Engineer: A helical glutamate on this target faces two arginines of the binder. The target is a putative transcriptional regulator from Eubacteriales, possibly a single domain of it: MKINNERLLLTMAKKNIYSFSQLSRESGVSKQTLSYIKNGKTCSIKTLNSISKALGVDVTEIIETD

The binder is a nanobody, numbered sequentially along its chain, and starts as: QVQLVETGGGLVQPGGSLRLSCTASGFTSSFSFMTWYRQAPGKQRELVAVIRISSGRTNYTDSVRGRFTISRDNTKNMVYLQMNSLKPEDTAVYYCNVVDNDSWGQGTQVTVSS

Predicted starting complex, target first:
């Protein structure tokens, strides 16, 4: 699965999360995994679900549609 | 260490336009995203627009979509925010930043008032 990082950043800000370090703490996803996501790498369904759950949104709000 | 300088703010009537500029000093090839935030008195800082440096892909918060355009000039380490159809609720200090940078510039004041 590939995350749309522009959409991710906007969703994070709506929840007062302004850094990937903060997202790591809120989601339990490692900083290393988030670094891969920031650089455009794919992620597992488990990782995607952890991020979307921490942000209180459905996965469709942050995934890449293309 | 990244230093950010915002310019282009001012007083404008509702419906008017402004173009904000952001100069980032530092090594921009290590940056993934540049952002514009705004903060009105007594309110939380709000992300307004984001651009991925490598591709130029953008996104916007819903309240400015269709009115604001973020763009970049990598040859000059500059990012812009073109703001059209301005409304009183757009009144704020506008800040640019790069993702995960802890330092903020002075910002530039945008005031939309009749």
């Amino acid at each position: 699965m590939k995350i749309n990082n522009e959409r991710l950043l906007l969703t994070m800000a709506k929840k007062n999360i302004y850094s990937f370090s903060q997202l790591s703490r809120e989601s339990g996803v490692s900083k290393q995994t988030l670094s891969y996501i920031k650089n455009g790498k794919t992620c597992s369904i488990k990782t995607l679900n952890s991020i979307s759950k921490a942000l209180g949104v459905d996965v469709t709000e942050i995934i890449e549609t293309d | 260490q990244v230093q950010l300088v915002e310019t282009g703010g001012g007083l404008v009537q509702p419906g008017g336009s402004l173009r904000l500029s952001c100069t980032a000093s530092g090594f921009t090839s290590s940056f993934s995203f540049m952002t514009w935030y705004r903060q009105a008195p007594g309110k939380q800082r709000e992300l307004v627009a984001v651009i991925r440096i490598s591709s130029g892909r953008t996104n916007y918060t819903d309240s400015v979509r269709g009115r604001f355009t973020i763009s970049r000039d990598n040859t000059k380490n500059m990012v812009y925010l073109q703001m059209n159809s301005l409304k009183p609720e757009d009144t704020a200090v506008y800040y640019c930043n790069v993702v995960d940078n802890d330092s903020w510039g002075q910002g530039t004041q945008v005031t939309v008032s009749s």

What surrounds that glutamate?

Analyst: It is target Glu6, sharing a helix with Asn5, Leu9 and Leu10. The site also includes the target's aromatic Tyr18 and Phe20, basic Lys38 and acidic Glu64. Every structure and every verdict on binding here is computed, not measured.

Engineer: Does changing binder Phe33 to Arg and Arg52 to His weaken binding?

Analyst: Yes, it is predicted to. Phe33 in CDR1 rests against target Asn5, Glu6, Leu9 and Lys38, while Arg52 in CDR2 forms a salt bridge with Glu6. The mutant has no reliable pose. Putting a charge beside a leucine or losing the bridge could each be responsible.

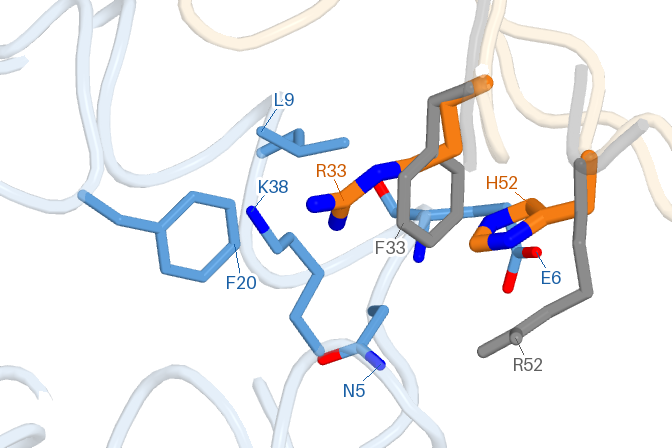
Phe33 to Arg and Arg52 to His, overlaid on the earlier pose near target Glu6, Leu9 and Lys38, with old side chains gray, new ones orange and target residues blue. In every panel, a dashed line is a polar contact in that particular model; the text follows the consensus of the predictions, so the two can differ.

Engineer: Do Val99 to Ala and Asp102 to Glu, both in CDR3, raise, lower or preserve binding?

Analyst: They raise predicted binding, and this mutant becomes the current lead. Ala99 keeps valine's contact with target Phe20 but gives up Leu9. Asp102 has no steady partner, whereas the longer Glu102 hydrogen-bonds to target Ser19 and forms a salt bridge with Arg25. The added reach plausibly helps, though neither change appears alone.

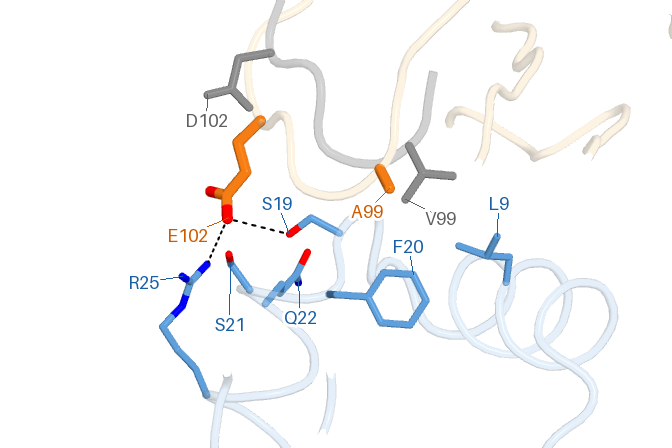
Val99 to Ala and Asp102 to Glu, with target Leu9, Ser19, Phe20 and Arg25.

Engineer: In the model, does Arg57 to Gln in CDR2 tighten or loosen the complex?

Analyst: It loosens the modelled complex greatly. Arg57 forms salt bridges with both target Glu6 and Glu64. Neutral glutamine can form neither, which may be part of why no convincing pose emerges.

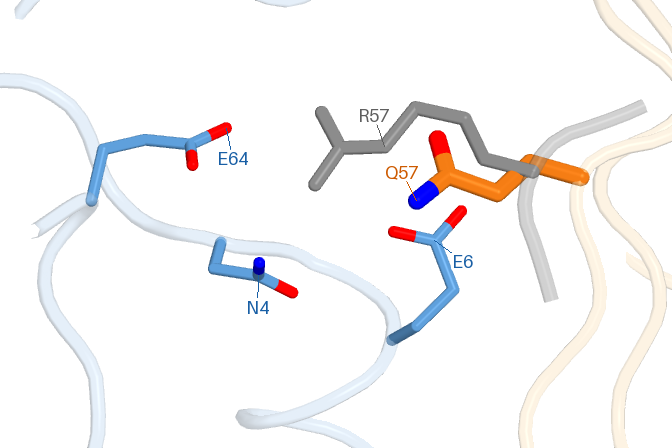
Arg57 to Gln, with target Asn4, Glu6 and Glu64.

Engineer: With Asp100 to Pro, does the binder become less sticky?

Analyst: Yes, far less sticky in the prediction, with no dependable pose. Asp100 in CDR3 pairs with target Lys38. Proline removes the charge and restricts the loop's backbone, and either could matter.

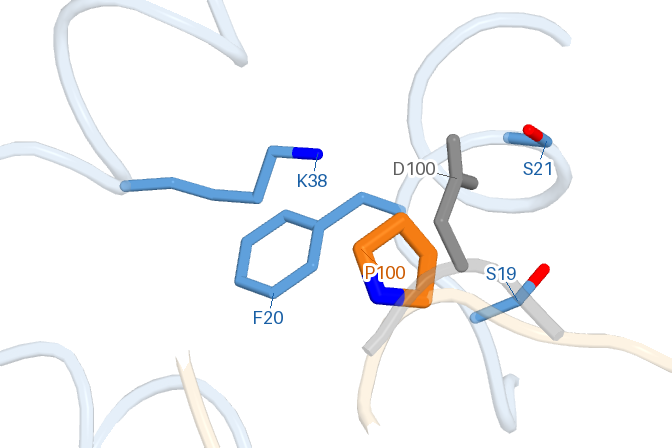
Asp100 to Pro, overlaid on the earlier pose near target Phe20 and Lys38.

Engineer: Does Phe33 to Tyr weaken binding?

Analyst: No, it strengthens predicted binding, so Tyr33 joins the current lead. In the preceding lead, the ring lies against target Asn5, Leu9, Phe20 and Lys38. Tyrosine contacts Asn5, Glu6 and Leu9 and adds a hydrogen bond to Asn5. An aromatic ring with a polar tip seems to suit this partly greasy, partly polar patch, even though binder Arg52 loses a hydrogen bond to the Lys38 backbone.

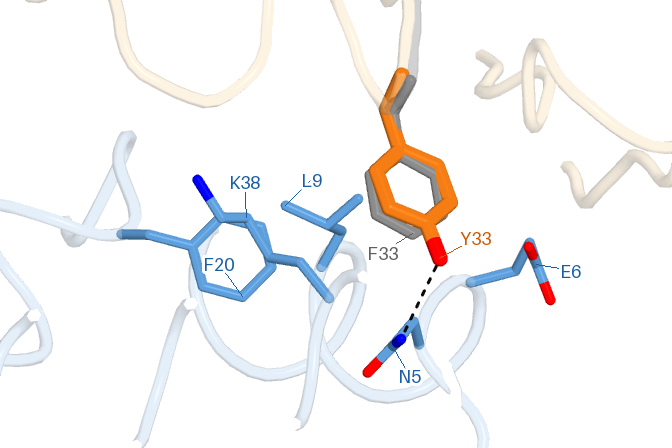
Phe33 to Tyr, with target Asn5, Glu6, Leu9, Phe20 and Lys38.

Engineer: Does Ser32 to Thr in CDR1 raise, lower or preserve binding?

Analyst: It roughly preserves predicted binding, and the current lead keeps serine. Both residues touch target Lys38. Threonine adds a hydrogen bond to Asn39, and Arg52 regains its bond to the Lys38 backbone, yet these extra contacts bring no clear gain.

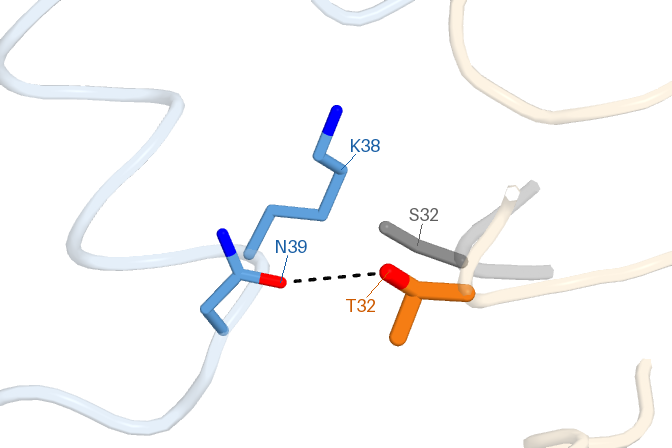
Ser32 to Thr, with target Lys38 and Asn39.

Engineer: Do Arg52 to Gln and Arg57 to Lys tighten or loosen the complex?

Analyst: They loosen the modelled complex sharply, leaving its pose uncertain. Both arginines pair with target Glu6, and Arg57 also reaches Glu64. Glutamine drops one charge, while lysine keeps the other but lacks arginine's broad hydrogen-bonding end. Their separate costs are unknown.

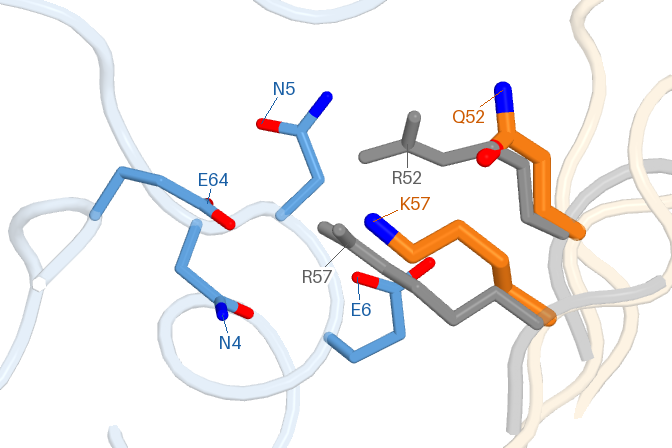
Arg52 to Gln and Arg57 to Lys, with target Glu6 and Glu64.

Engineer: With Ser32 to Glu and Arg57 to Thr, is the binder less sticky?

Analyst: Yes, it is predicted to be less sticky. Glu32 only grazes target Lys38, despite their opposite charges. Thr57 still touches Glu6 but loses both salt bridges, a likely cost. The contacts don't explain why this pair suffers less than the mutant with Gln57 alone.

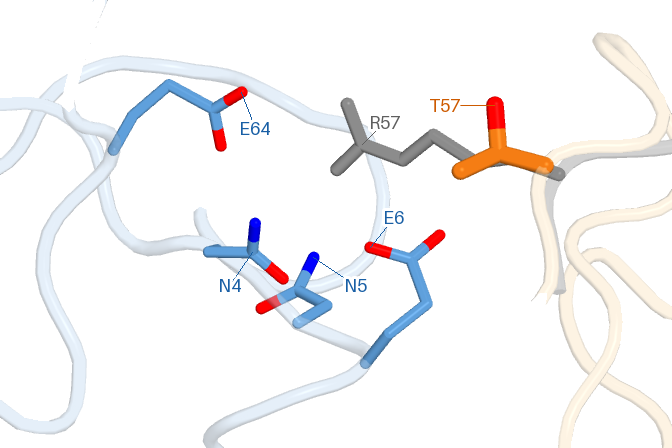
Arg57 to Thr, with target Glu6 and Glu64.

Engineer: Does Arg52 to Tyr weaken binding?

Analyst: Yes, the prediction is weaker. Tyrosine trades the salt bridge with target Glu6 for a hydrogen bond to its backbone and packing against Glu6 and Leu9. The pose shifts: binder Tyr37 gains contact with target Ala13, and binder Arg45 moves its backbone bond from target Tyr18 to Asn16. Tyr33 also loses Asn5. The new contacts apparently fail to repay those losses.

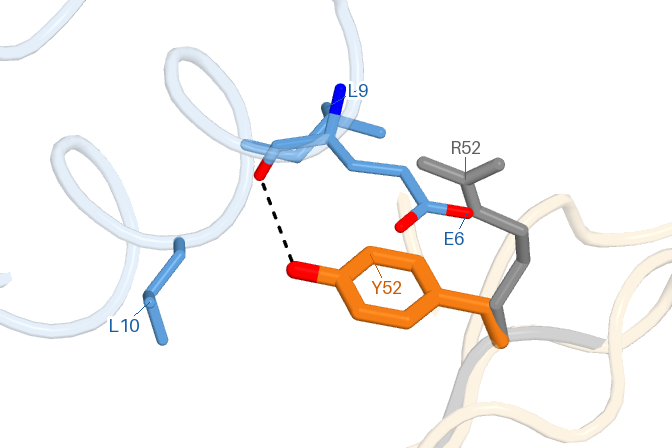
Arg52 to Tyr, with the old binder overlaid on the new pose near target Glu6, Leu9 and Leu10.

Engineer: Do Val50 to Asn and Arg57 to Lys raise, lower or preserve binding?

Analyst: They lower predicted binding severely, and no trustworthy pose remains. Val50 in CDR2 sits against target Glu6, next to the bridges made by Arg57. A polar asparagine and a shorter cation may both disturb that cluster.

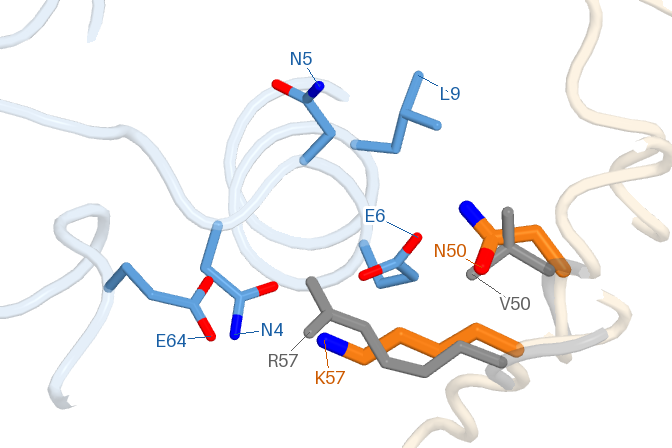
Val50 to Asn and Arg57 to Lys, overlaid on the earlier pose near target Glu6, Leu9 and Glu64.

Engineer: Do Tyr33 to Leu and Asp100 to Gln tighten or loosen the complex?

Analyst: They loosen the modelled complex considerably, and its placement is unreliable. Leucine lacks the ring and hydroxyl that Tyr33 offers target Leu9 and Asn5, and glutamine lacks the charge that pairs with target Lys38. Either loss could contribute.

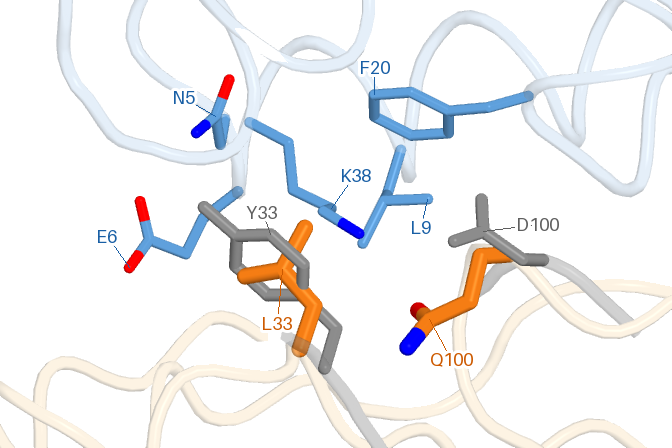
Tyr33 to Leu and Asp100 to Gln, with target Asn5, Leu9 and Lys38.

Engineer: With Ser32 to Thr and Asp100 to Val, does the binder become less sticky?

Analyst: Yes, much less sticky by prediction, with no settled pose. Both original residues touch target Lys38. Since Thr32 alone makes little difference, Val100 is the likely cause. Like proline and glutamine, it cannot supply aspartate's salt bridge.

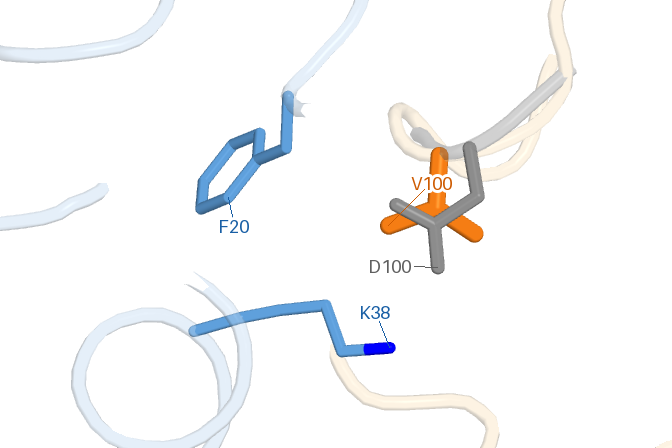
Asp100 to Val, with target Phe20 and Lys38.

Engineer: Does changing Phe31 to Asp and Met34 to Leu in CDR1 weaken binding?

Analyst: No, it is predicted to strengthen it, and both changes enter the current lead. Neither original residue contacts the target steadily, nor does Leu34. Asp31 merely brushes target Lys38 and Asn39, while binder Ala99 picks up target Leu9. A negative charge near the lysine or a better-seated loop might help, but the contacts don't settle it.

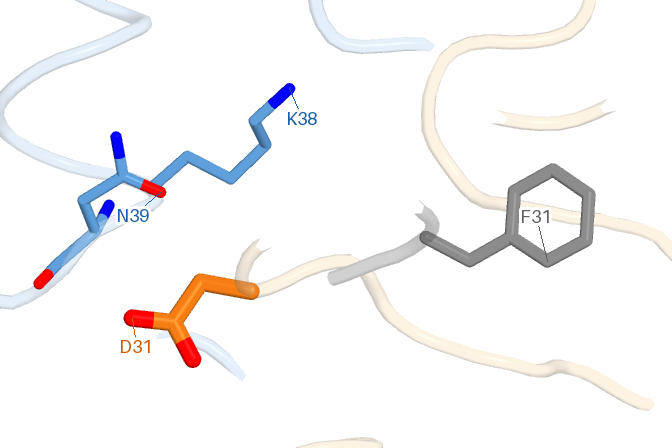
Phe31 to Asp, with the old binder overlaid on the new pose near target Lys38 and Asn39.

Engineer: Does Asn59 to His in CDR2 raise, lower or preserve binding?

Analyst: It lowers predicted binding. Both side chains lie against target Glu6 and Leu10, and Tyr33 even gains contact with Glu6. The bulkier ring may fit less comfortably, but the contacts show no clear cause.

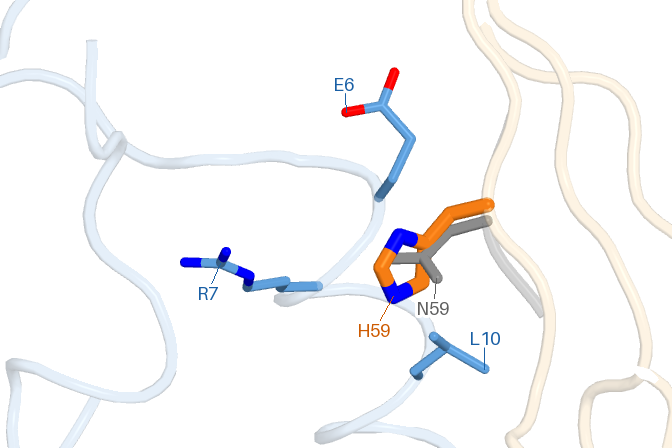
Asn59 to His, with target Glu6, Arg7 and Leu10.

Engineer: Do Arg57 to Lys and Asn101 to Trp tighten or loosen the complex?

Analyst: They loosen the modelled complex greatly. Yet Lys57 keeps both salt bridges, and Trp101 in CDR3, like asparagine, only skims target Tyr18 and Ser19. Tyr33 loses a hydrogen bond that it makes to the Lys38 backbone in the current lead, which hardly explains so large a drop. Every mutant with Lys57 fares badly, so charge alone may be insufficient, although each carries a second change.

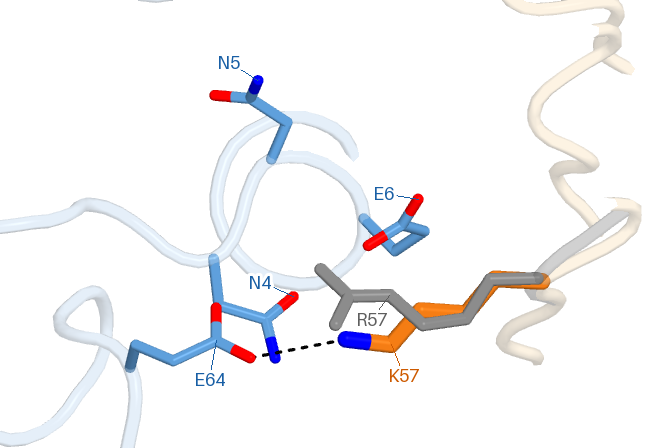
Arg57 to Lys, with target Glu6 and Glu64.

Engineer: With Asp31 to Tyr and Tyr33 to Thr, is the binder less sticky?

Analyst: Yes, it is expected to be far less sticky, and it finds no credible pose. Asp31 has only glancing contacts, whereas Tyr33 spans target Asn5, Leu9, Phe20 and Lys38. Threonine is probably too short to cover that patch, though Tyr31 may share the blame.

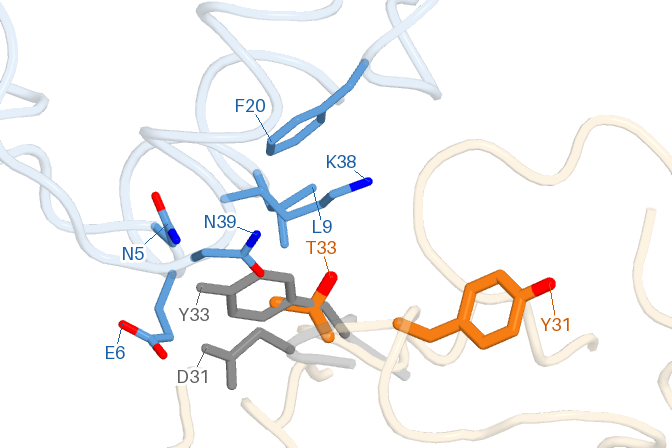
Asp31 to Tyr and Tyr33 to Thr, with target Asn5, Leu9, Phe20, Lys38 and Asn39.

Engineer: Which design comes out best overall?

Analyst: The one combining Phe31 to Asp, Phe33 to Tyr, Met34 to Leu, Val99 to Ala and Asp102 to Glu. It is predicted to bind far better than the start, with a confidently modelled interface: QVQLVETGGGLVQPGGSLRLSCTASGFTSSDSYLTWYRQAPGKQRELVAVIRISSGRTNYTDSVRGRFTISRDNTKNMVYLQMNSLKPEDTAVYYCNVADNESWGQGTQVTVSS

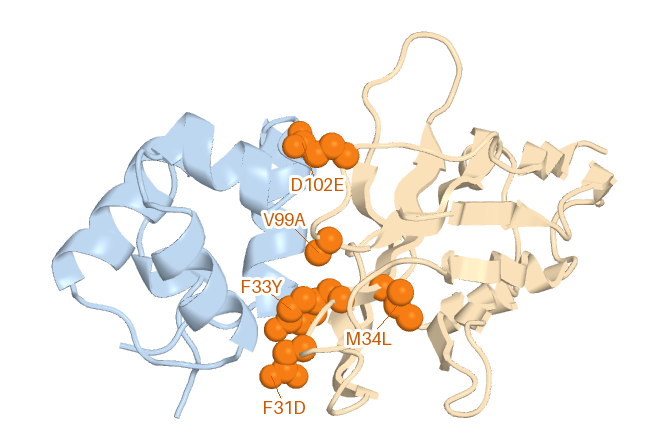
The whole final complex, with the target pale blue, the binder pale orange and side chains that differ from the start as orange spheres.

Engineer: So what does this target want from a binder?

Analyst: The predictions favor arginine at binder position 57 for target Glu6 and Glu64, aspartate at 100 for Lys38, and tyrosine at 33 to cover Leu9 and Phe20 while hydrogen-bonding to Asn5. Ala99 against Phe20 and Glu102 reaching Arg25 are favored as a pair, as are Asp31 and Leu34. Compact Val50 and Asn59 fit beside Glu6, and Arg52 is worth keeping, although it is not among the final steady contacts.

The binder's framework also takes part, though no mutant probes it: Tyr37, Arg45 and Trp104 lie against target Tyr18, Leu47 covers Leu9 and Leu10, and Gln44 hydrogen-bonds to Asn16.

The predictions argue against replacing either CDR2 arginine, removing the charge at 100 or putting histidine at 59. They also disfavor losing the aromatic ring at 33, though that evidence comes only from paired changes.